An isoleucine lies in a helix near the start of the target's chain, with glutamines close by in the sequence, putting greasy and polar side chains together. The target is a PaaI family thioesterase from Pseudomonadota, possibly one domain of it, and the binder is a nanobody.

Target sequence: MTENVGQQLTQIGQGRLPGHMGIVFTDAGDGWIEAEMPVRPEIMTAHGYLHAASVIALADTACGFGCMRSLPEGAQSFTTIELKSNYLGTARDGVVQTRAELQHGGRMTQVWDAVVTHQETGKKMALFRCTQMILYPRG

Starting nanobody: QVQLQESGGGLVQAGGSLRLSCAASGNISIFLNMGWYRQAPGKEREFVAGIAGGYTIYADSVKGRFTISRDNAKNTVYLQMNSLKPEDTAVYYCAALDKRTFESYWGQGTQVTVSS

Predicted starting complex, target first:
């Protein structure tokens, strides 16, 4: 993904959840996309750790944009029907990043995996999977 | 292939106004978003304003002074720039992102120069 496309994708989320979370897209290719998010007090738990829901926001946003880039011919959009996250660690500072990868690119559904890591340490923070239902125009 | 062409740039005194236009050669409904970016000499290109699905977004440095708008019938996006400052001097680029393919489209740019 060129710097220009990354900048344009990041702009779409401004004034919406991805922008409020500080999510920035850094790279993309066929069947994958990468994004990162600074750890800030506003997206932490009351106890000072990156909120589990904030981790989901990063991973789900990346998978959703990945899905949009991978829509089959004739498709209009998608909707997420399921997501799951297993948490392996947390963060109090720095940047968290994710690489979302397409696992199934069907006509009616897509399945995406995303691994969230702490950028500075390389430590895995979460394993994430989601399923999107692909939406087509009625005619 | 859709092409984007900016116009309306020029020289203006500080405190003045300019209106930039970005005319598309085709139907702008294919775009997820359209927006304006600018690049001053020796600096990185930066986001100025964007419009997506009826929502507008502005860089902090231009909020309250610049207004982005869209005329779907004319396939044109506008940037109304008021209360211009010398710091606004830059080449202004129109850009759009295809909503299906995420292919990026850019105009050639229009120079805006704000004199003190």
């Amino acid at each position: 993904m060129t710097e220009n496309v990354g900048q344009q994708l990041t702009q779409i989320g401004q004034g919406r959840l991805p922008g409020h979370m500080g999510i920035v897209f850094t790279d993309a290719g066929d069947g994958w996309i990468e994004a990162e998010m600074p750890v800030r007090p506003e997206i932490m738990t009351a106890h000072g750790y990156l909120h589990a829901a904030s981790v989901i926001a990063l991973a789900d946003t990346a998978c959703g944009f990945g899905c949009m880039r991978s829509l089959p011919e004739g498709a209009q959009s998608f909707t997420t029907i399921e997501l799951k996250s297993n948490y392996l660690g947390t963060a109090r500072d720095g940047v968290v990043q994710t690489r979302a990868e397409l696992q199934h690119g069907g006509r009616m559904t897509q399945v995406w995996d995303a691994v969230v890591t702490h950028q500075e340490t390389g430590k895995k923070m979460a394993l994430f999977r989601c399923t999107q239902m692909i939406l087509y125009p009625r005619g | 292939q859709v092409q984007l062409q900016e116009s309306g740039g020029g020289l203006v005194q500080a405190g003045g106004s300019l209106r930039l236009s970005c005319a598309a050669s085709g139907n702008i409904s294919i775009f997820l978003n359209m927006g304006w970016y600018r690049q001053a000499p020796g600096k990185e290109r930066e986001f100025v304003a964007g419009i997506a699905g009826g929502y507008t977004i502005y860089a902090d440095s231009v909020k309250g002074r610049f207004t982005i708008s869209r005329d779907n019938a004319k396939n044109t996006v506008y940037l109304q720039m008021n209360s211009l400052k010398p710091e606004d001097t830059a080449v202004y680029y129109c850009a759009a992102l295809d909503k299906r393919t995420f292919e990026s489209y850019w105009g050639q740019g229009t120079q805006v120069t704000v004199s003190s």

Every structure here is computed, and every effect on binding is a model's judgment of the interface, not a measurement. Residues are numbered sequentially along each chain, without an antibody numbering scheme. Each mutant carries one swap in the binder and is compared with the parent, the best design so far. The first parent is the starting nanobody, which the model cannot place on the target with confidence.

## Lys99 to Gln

The Lys99 to Gln mutant's engagement with the target likely fades. The swap removes a positive charge from CDR3 while keeping a long polar side chain. Neither version docks convincingly, so no contact explains the decline, and Lys99 stays.

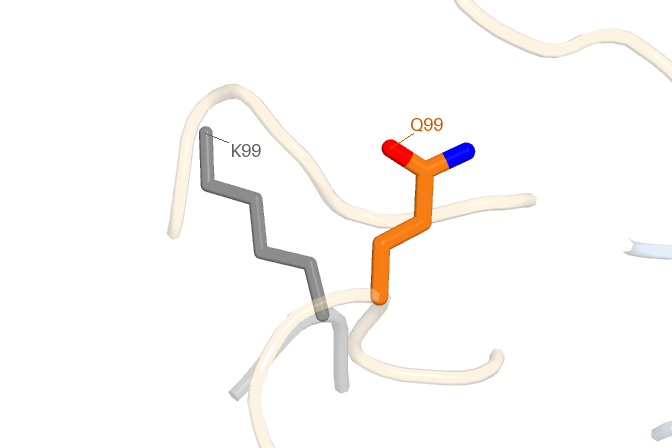
Lys99 to Gln, with the old binder laid onto the new pose and no target residue near enough to draw; close-ups show the old side chain in gray, the new in orange and target residues in blue. Each close-up shows one of several predicted models, with close polar atoms joined by dashes; the text follows the consensus of the predictions, so the two can differ.

## Phe102 to Asp

With Phe102 swapped to Asp, the binder is predicted to underperform the parent. CDR3 trades an aromatic ring for a small acid that is costly to bury. Losing nonpolar surface may matter, but both placements are too uncertain to say. The parent stands.

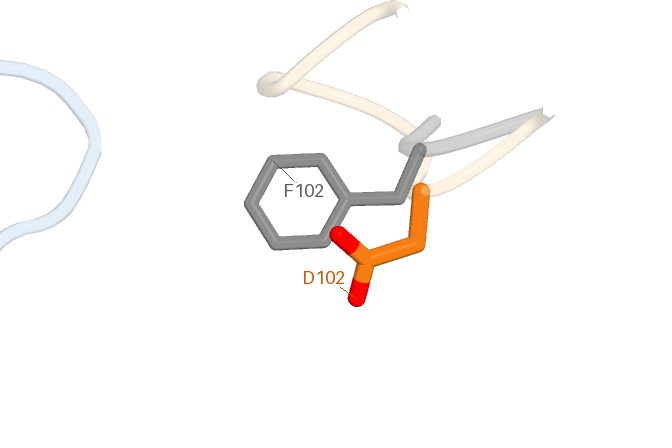
Phe102 to Asp, with the old binder laid onto the new pose and no target residue in range.

## Ala95 to His

Once Ala95 to His is introduced, the modelled interaction weakens. A polar ring replaces a methyl group at the base of CDR3, where it would need more room. The binder still has no reliable position, leaving the cause open, and Ala95 is kept.

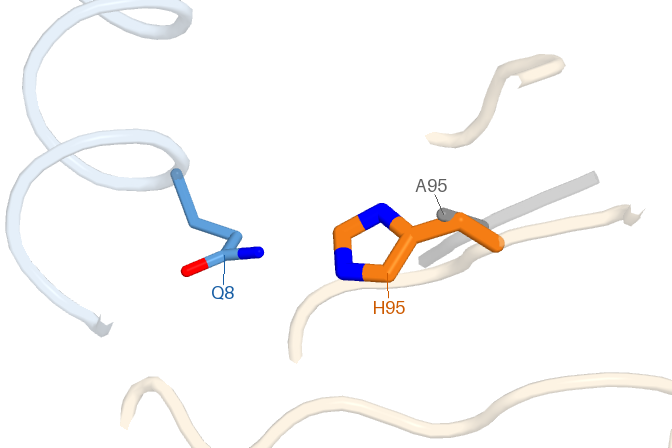
Ala95 to His, shown with target Gln8.

## Leu32 to Lys

Engagement likely drops in the Leu32 to Lys mutant. This puts a flexible, charged side chain in place of a hydrophobic one in CDR1. With no dependable complex before or after, there are no contacts to compare. The swap is discarded.

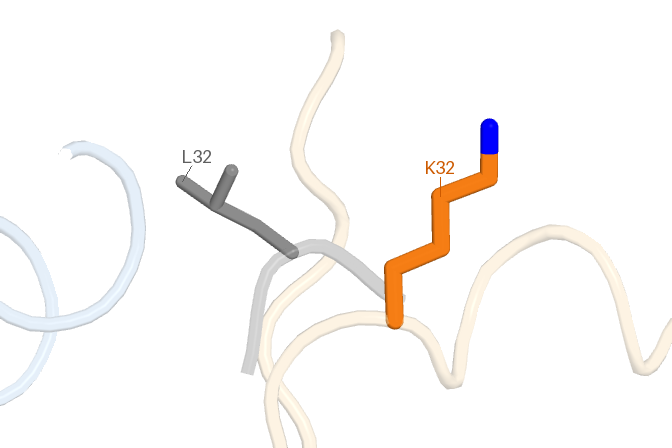
Leu32 to Lys, with the old binder laid onto the new pose and no target residue close enough to show.

## Lys99 to Glu

The Lys99 to Glu mutant is computed to fall behind the parent. Reversing this CDR3 charge fails to settle the binder on the target, just as neutralizing it did. The structures offer no reason for the decline, and the parent is unchanged.

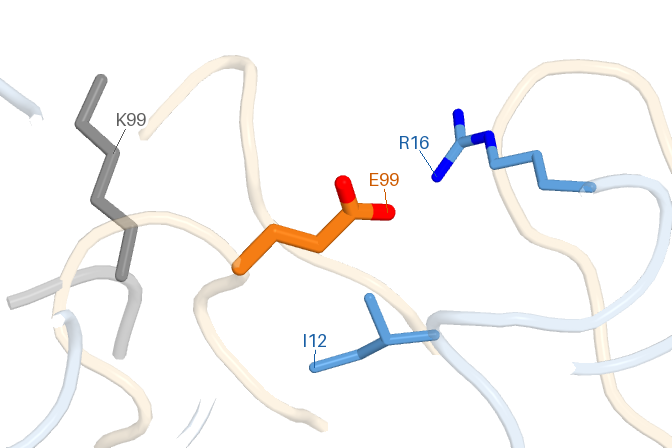
Lys99 to Glu, shown with target Ile12 and Arg16.

## Leu97 to Gln

When Leu97 becomes Gln, the predicted interaction weakens. CDR3 gives up a branched hydrocarbon for an amide of similar size that needs hydrogen-bonding partners. Docking remains uncertain, so the loss cannot be traced to any target residue. Leu97 stays.

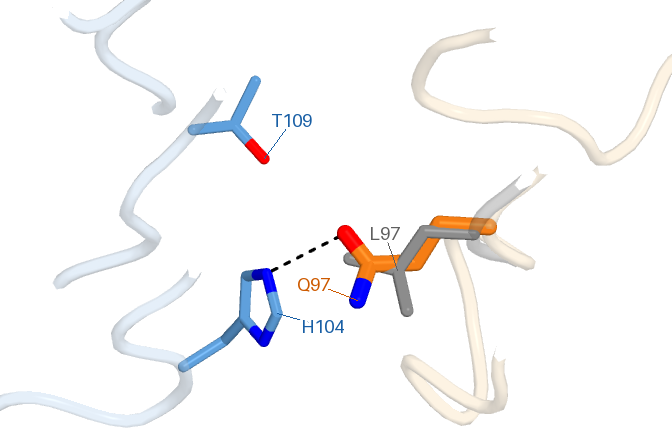
Leu97 to Gln, with the old binder laid onto the new pose, beside target His104 and Thr109.

## Leu32 to Phe

The Leu32 to Phe mutant's hold on the target likely loosens. This CDR1 position stays hydrophobic but becomes larger and flatter. Since both lysine and phenylalanine trail leucine, polarity alone is an unlikely explanation, and there is no trustworthy pose to suggest another. The parent is retained.

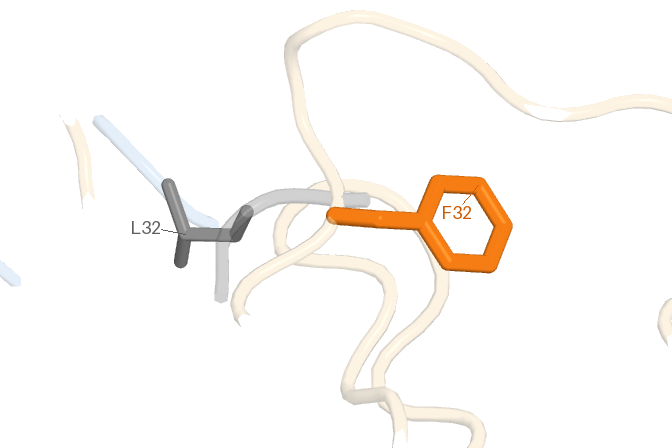
Leu32 to Phe, with the old binder laid onto the new pose and no target residue within reach.

## Gly53 to Phe

With Gly53 swapped to Phe, the binder is predicted to outperform the parent by a wide margin. The model now places the binder confidently, with the new CDR2 ring resting against the target's helical Ile12. Glycine has no side chain to offer, so covering this greasy residue plausibly gives the binder an anchor. Replacing glycine may also stiffen the loop. This mutant becomes the parent.

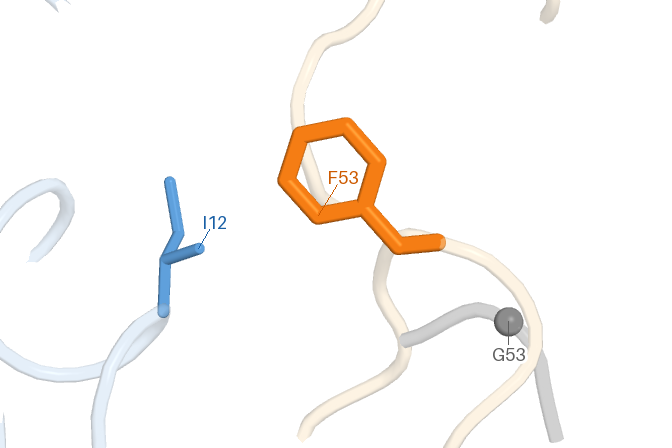
Gly53 to Phe, shown with target Ile12.

## Tyr55 to Leu

Once Tyr55 to Leu is introduced, the computed interaction weakens. In the parent, this CDR2 tyrosine hydrogen-bonds to the backbone of target Ile12 and lies against target Arg16 in the following loop. Leucine keeps the Arg16 contact but has no polar group to make the bond, which probably accounts for the loss. Tyr55 stays.

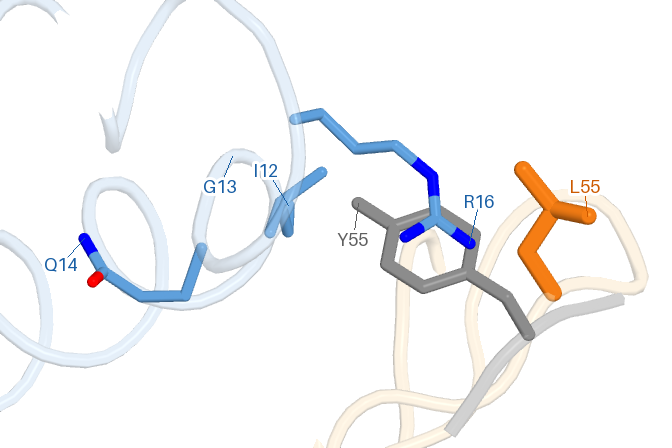
Tyr55 to Leu, shown with target Ile12, Gly13, Gln14 and Arg16.

## Leu97 to Lys

The Leu97 to Lys mutant's engagement likely fades sharply. The parent's Leu97 nestles against Val5, Gln8 and Leu9 on the target helix, and with lysine the model can no longer place the binder reliably. A charge is presumably a poor match for this largely nonpolar patch. The swap is dropped.

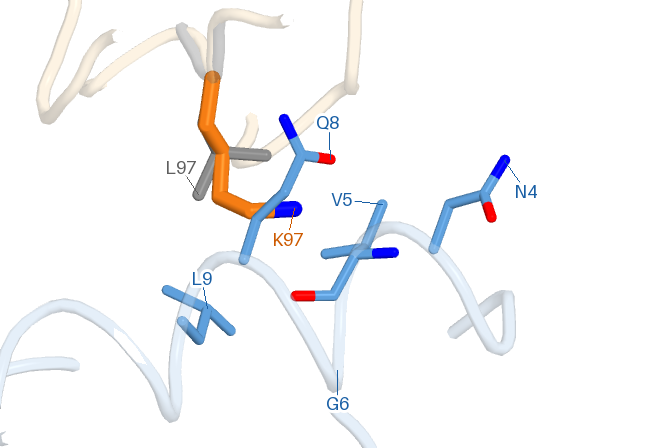
Leu97 to Lys, with the mutant laid onto the parent's pose, beside target Asn4, Val5, Gly6, Gln8 and Leu9.

## Lys99 to Gln with Phe53 present

Assessed in this background, Lys99 to Gln is predicted to outperform the parent. Lysine only grazes target Met68 and Arg69, whereas glutamine sits against Met68 and hydrogen-bonds to its backbone. Elsewhere, binder Trp106 gains contact with target Gln8, and the backbone hydrogen bond from binder Thr101 to target Arg69 disappears.

The same swap ranked below the starting design, so its value appears to depend on a pose that brings the amide to a partner. Gln99 is carried forward alongside Phe53.

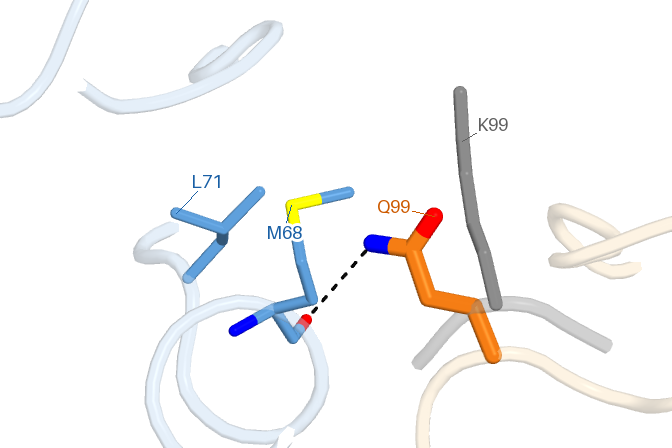
Lys99 to Gln, shown with target Met68 and Leu71.

## Ala96 to Asn

When Ala96 becomes Asn, the modelled interaction weakens greatly. This CDR3 alanine hydrogen-bonds to target Gln8 through its own backbone, and the mutant has no dependable pose. Asparagine has the same backbone groups, so its larger, polar side chain may be crowding a close approach or reshaping the loop. Ala96 is kept.

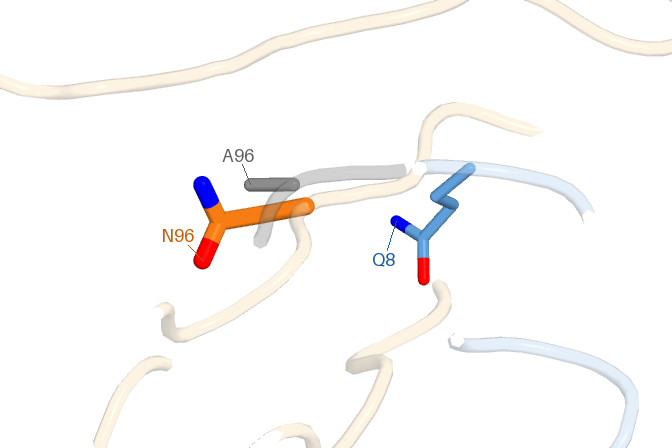
Ala96 to Asn, with the mutant laid onto the parent's pose, beside target Gln8.

## Tyr55 to Asp

The Tyr55 to Asp mutant's engagement likely falls steeply. Aspartate forms a salt bridge with target Arg16, and binder Thr101 regains its bond to target Arg69. However, the tyrosine's packing on Arg16 and its hydrogen bond to the target's Ile12 backbone both go.

Both replacements at this position lose that bond, and the one that also loses the packing fares worse. A charge pair, which must compete with water, seems poor compensation. The parent stands.

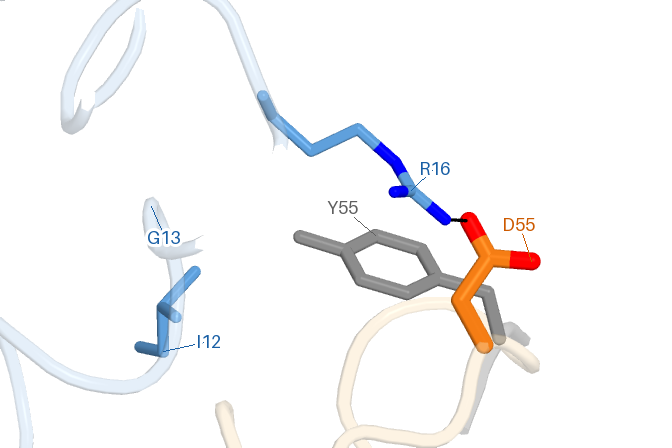
Tyr55 to Asp, shown with target Ile12, Gly13 and Arg16.

## Leu97 to Arg

With Leu97 swapped to Arg, the binder is predicted to underperform the parent badly. Leucine's fit against target Val5, Gln8 and Leu9 gives way to an uncertain placement, as it did with lysine. Arginine's long hydrocarbon stem apparently cannot substitute for a compact, uncharged side chain. The swap is not kept.

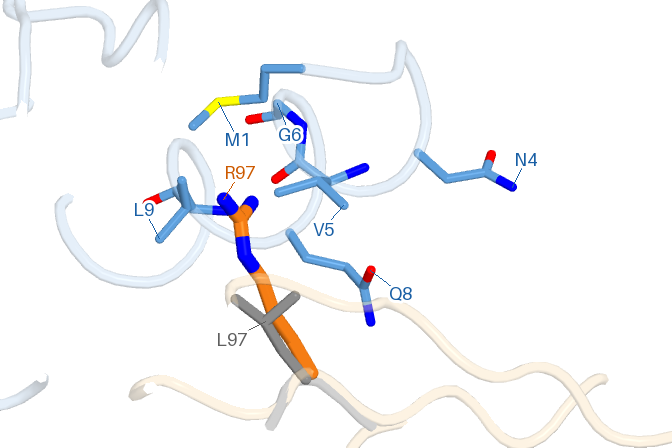
Leu97 to Arg, with the mutant laid onto the parent's pose, beside target Met1, Asn4, Val5, Gly6, Gln8 and Leu9.

## Leu97 to Ile

Once Leu97 to Ile is introduced, the predicted interaction weakens greatly. Isoleucine still meets target Gln8 and Leu9 but misses Val5. Binder Tyr37 also loses contact with target Gln7, and the hydrogen bonds from binder Arg45 to target Asn4 and from the binder's Ala96 backbone to target Gln8 vanish. The bond between binder Thr101 and target Arg69 returns.

Isoleucine branches closer to the backbone, which may shift how the binder sits along the helix. Shape therefore seems to matter here as well as hydrophobicity, and Leu97 stays.

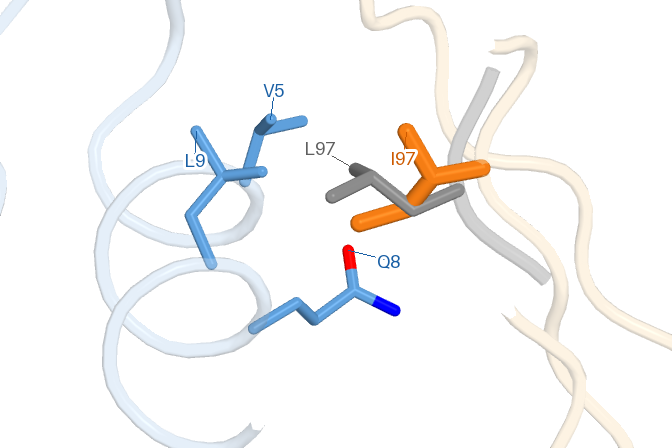
Leu97 to Ile, shown with target Val5, Gln8 and Leu9.

## Asn33 to Leu

The Asn33 to Leu mutant's engagement likely intensifies. The CDR1 asparagine touches target Ile12, while leucine lies against both Ile12 and Gln8, one helical turn apart. Replacing an amide with hydrocarbon probably suits the greasy isoleucine better.

Binder Thr101 recovers its bond to target Arg69. The binder's Tyr37 contact with target Gln7 is lost, as are its Trp106 contact and Ala96 backbone bond with target Gln8. The predicted gain survives these losses, and Leu33 is carried forward.

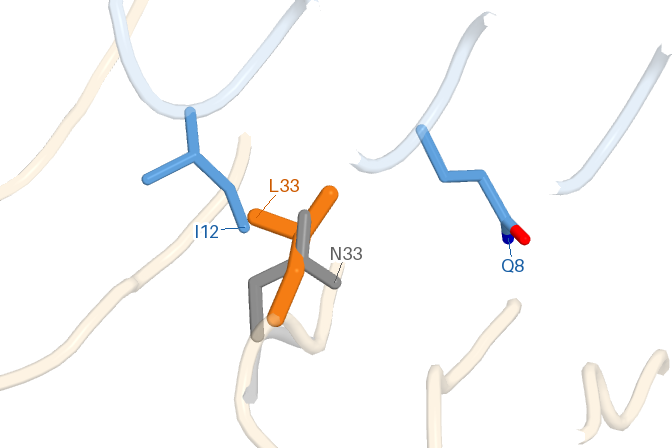
Asn33 to Leu, shown with target Gln8 and Ile12.

## The design and its site

The best design combines Gly53 to Phe, Lys99 to Gln and Asn33 to Leu. It has a confidently modelled interface and is predicted to bind far better than the starting nanobody.

Final sequence: QVQLQESGGGLVQAGGSLRLSCAASGNISIFLLMGWYRQAPGKEREFVAGIAFGYTIYADSVKGRFTISRDNAKNTVYLQMNSLKPEDTAVYYCAALDQRTFESYWGQGTQVTVSS

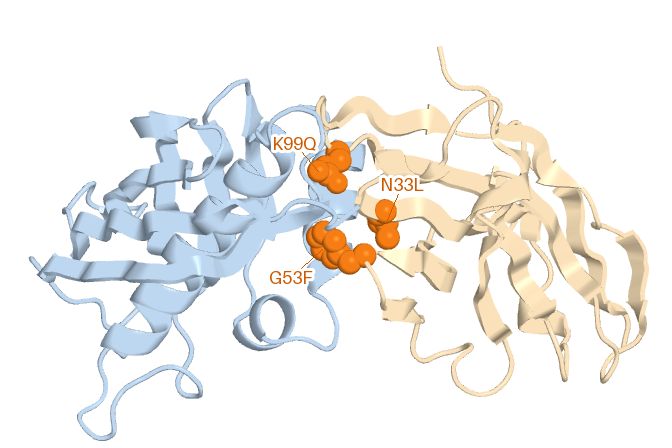
The whole final complex, with the target in pale blue, the binder in pale orange and the side chains that differ from the start as orange spheres.

The predictions favor a nonpolar cover over target Ile12, supplied by binder Leu32, Leu33, Ala52, Phe53 and Ile57. The aromatic ring at 53, which also reaches target Met68, is the addition that establishes the pose. Beside it, binder position 55 does best with tyrosine, which offers both a hydrogen bond to the target's Ile12 backbone and a flat face for Arg16.

Along the same helix, the predictions favor leucine at binder position 97 against target Val5, Gln8 and Leu9, and a small side chain at 96. Near target Met68, they prefer a neutral amide to lysine at binder position 99, provided Phe53 is present. Binder Phe102 contacts target Leu9, Ala28, Ile33 and Arg69, suggesting a need for a large hydrophobic group, though its only swap came before the pose was established.

The changes to avoid, according to the predictions, are a positive charge or isoleucine at binder position 97, asparagine at 96, and giving up Tyr55 for plain packing or a salt bridge.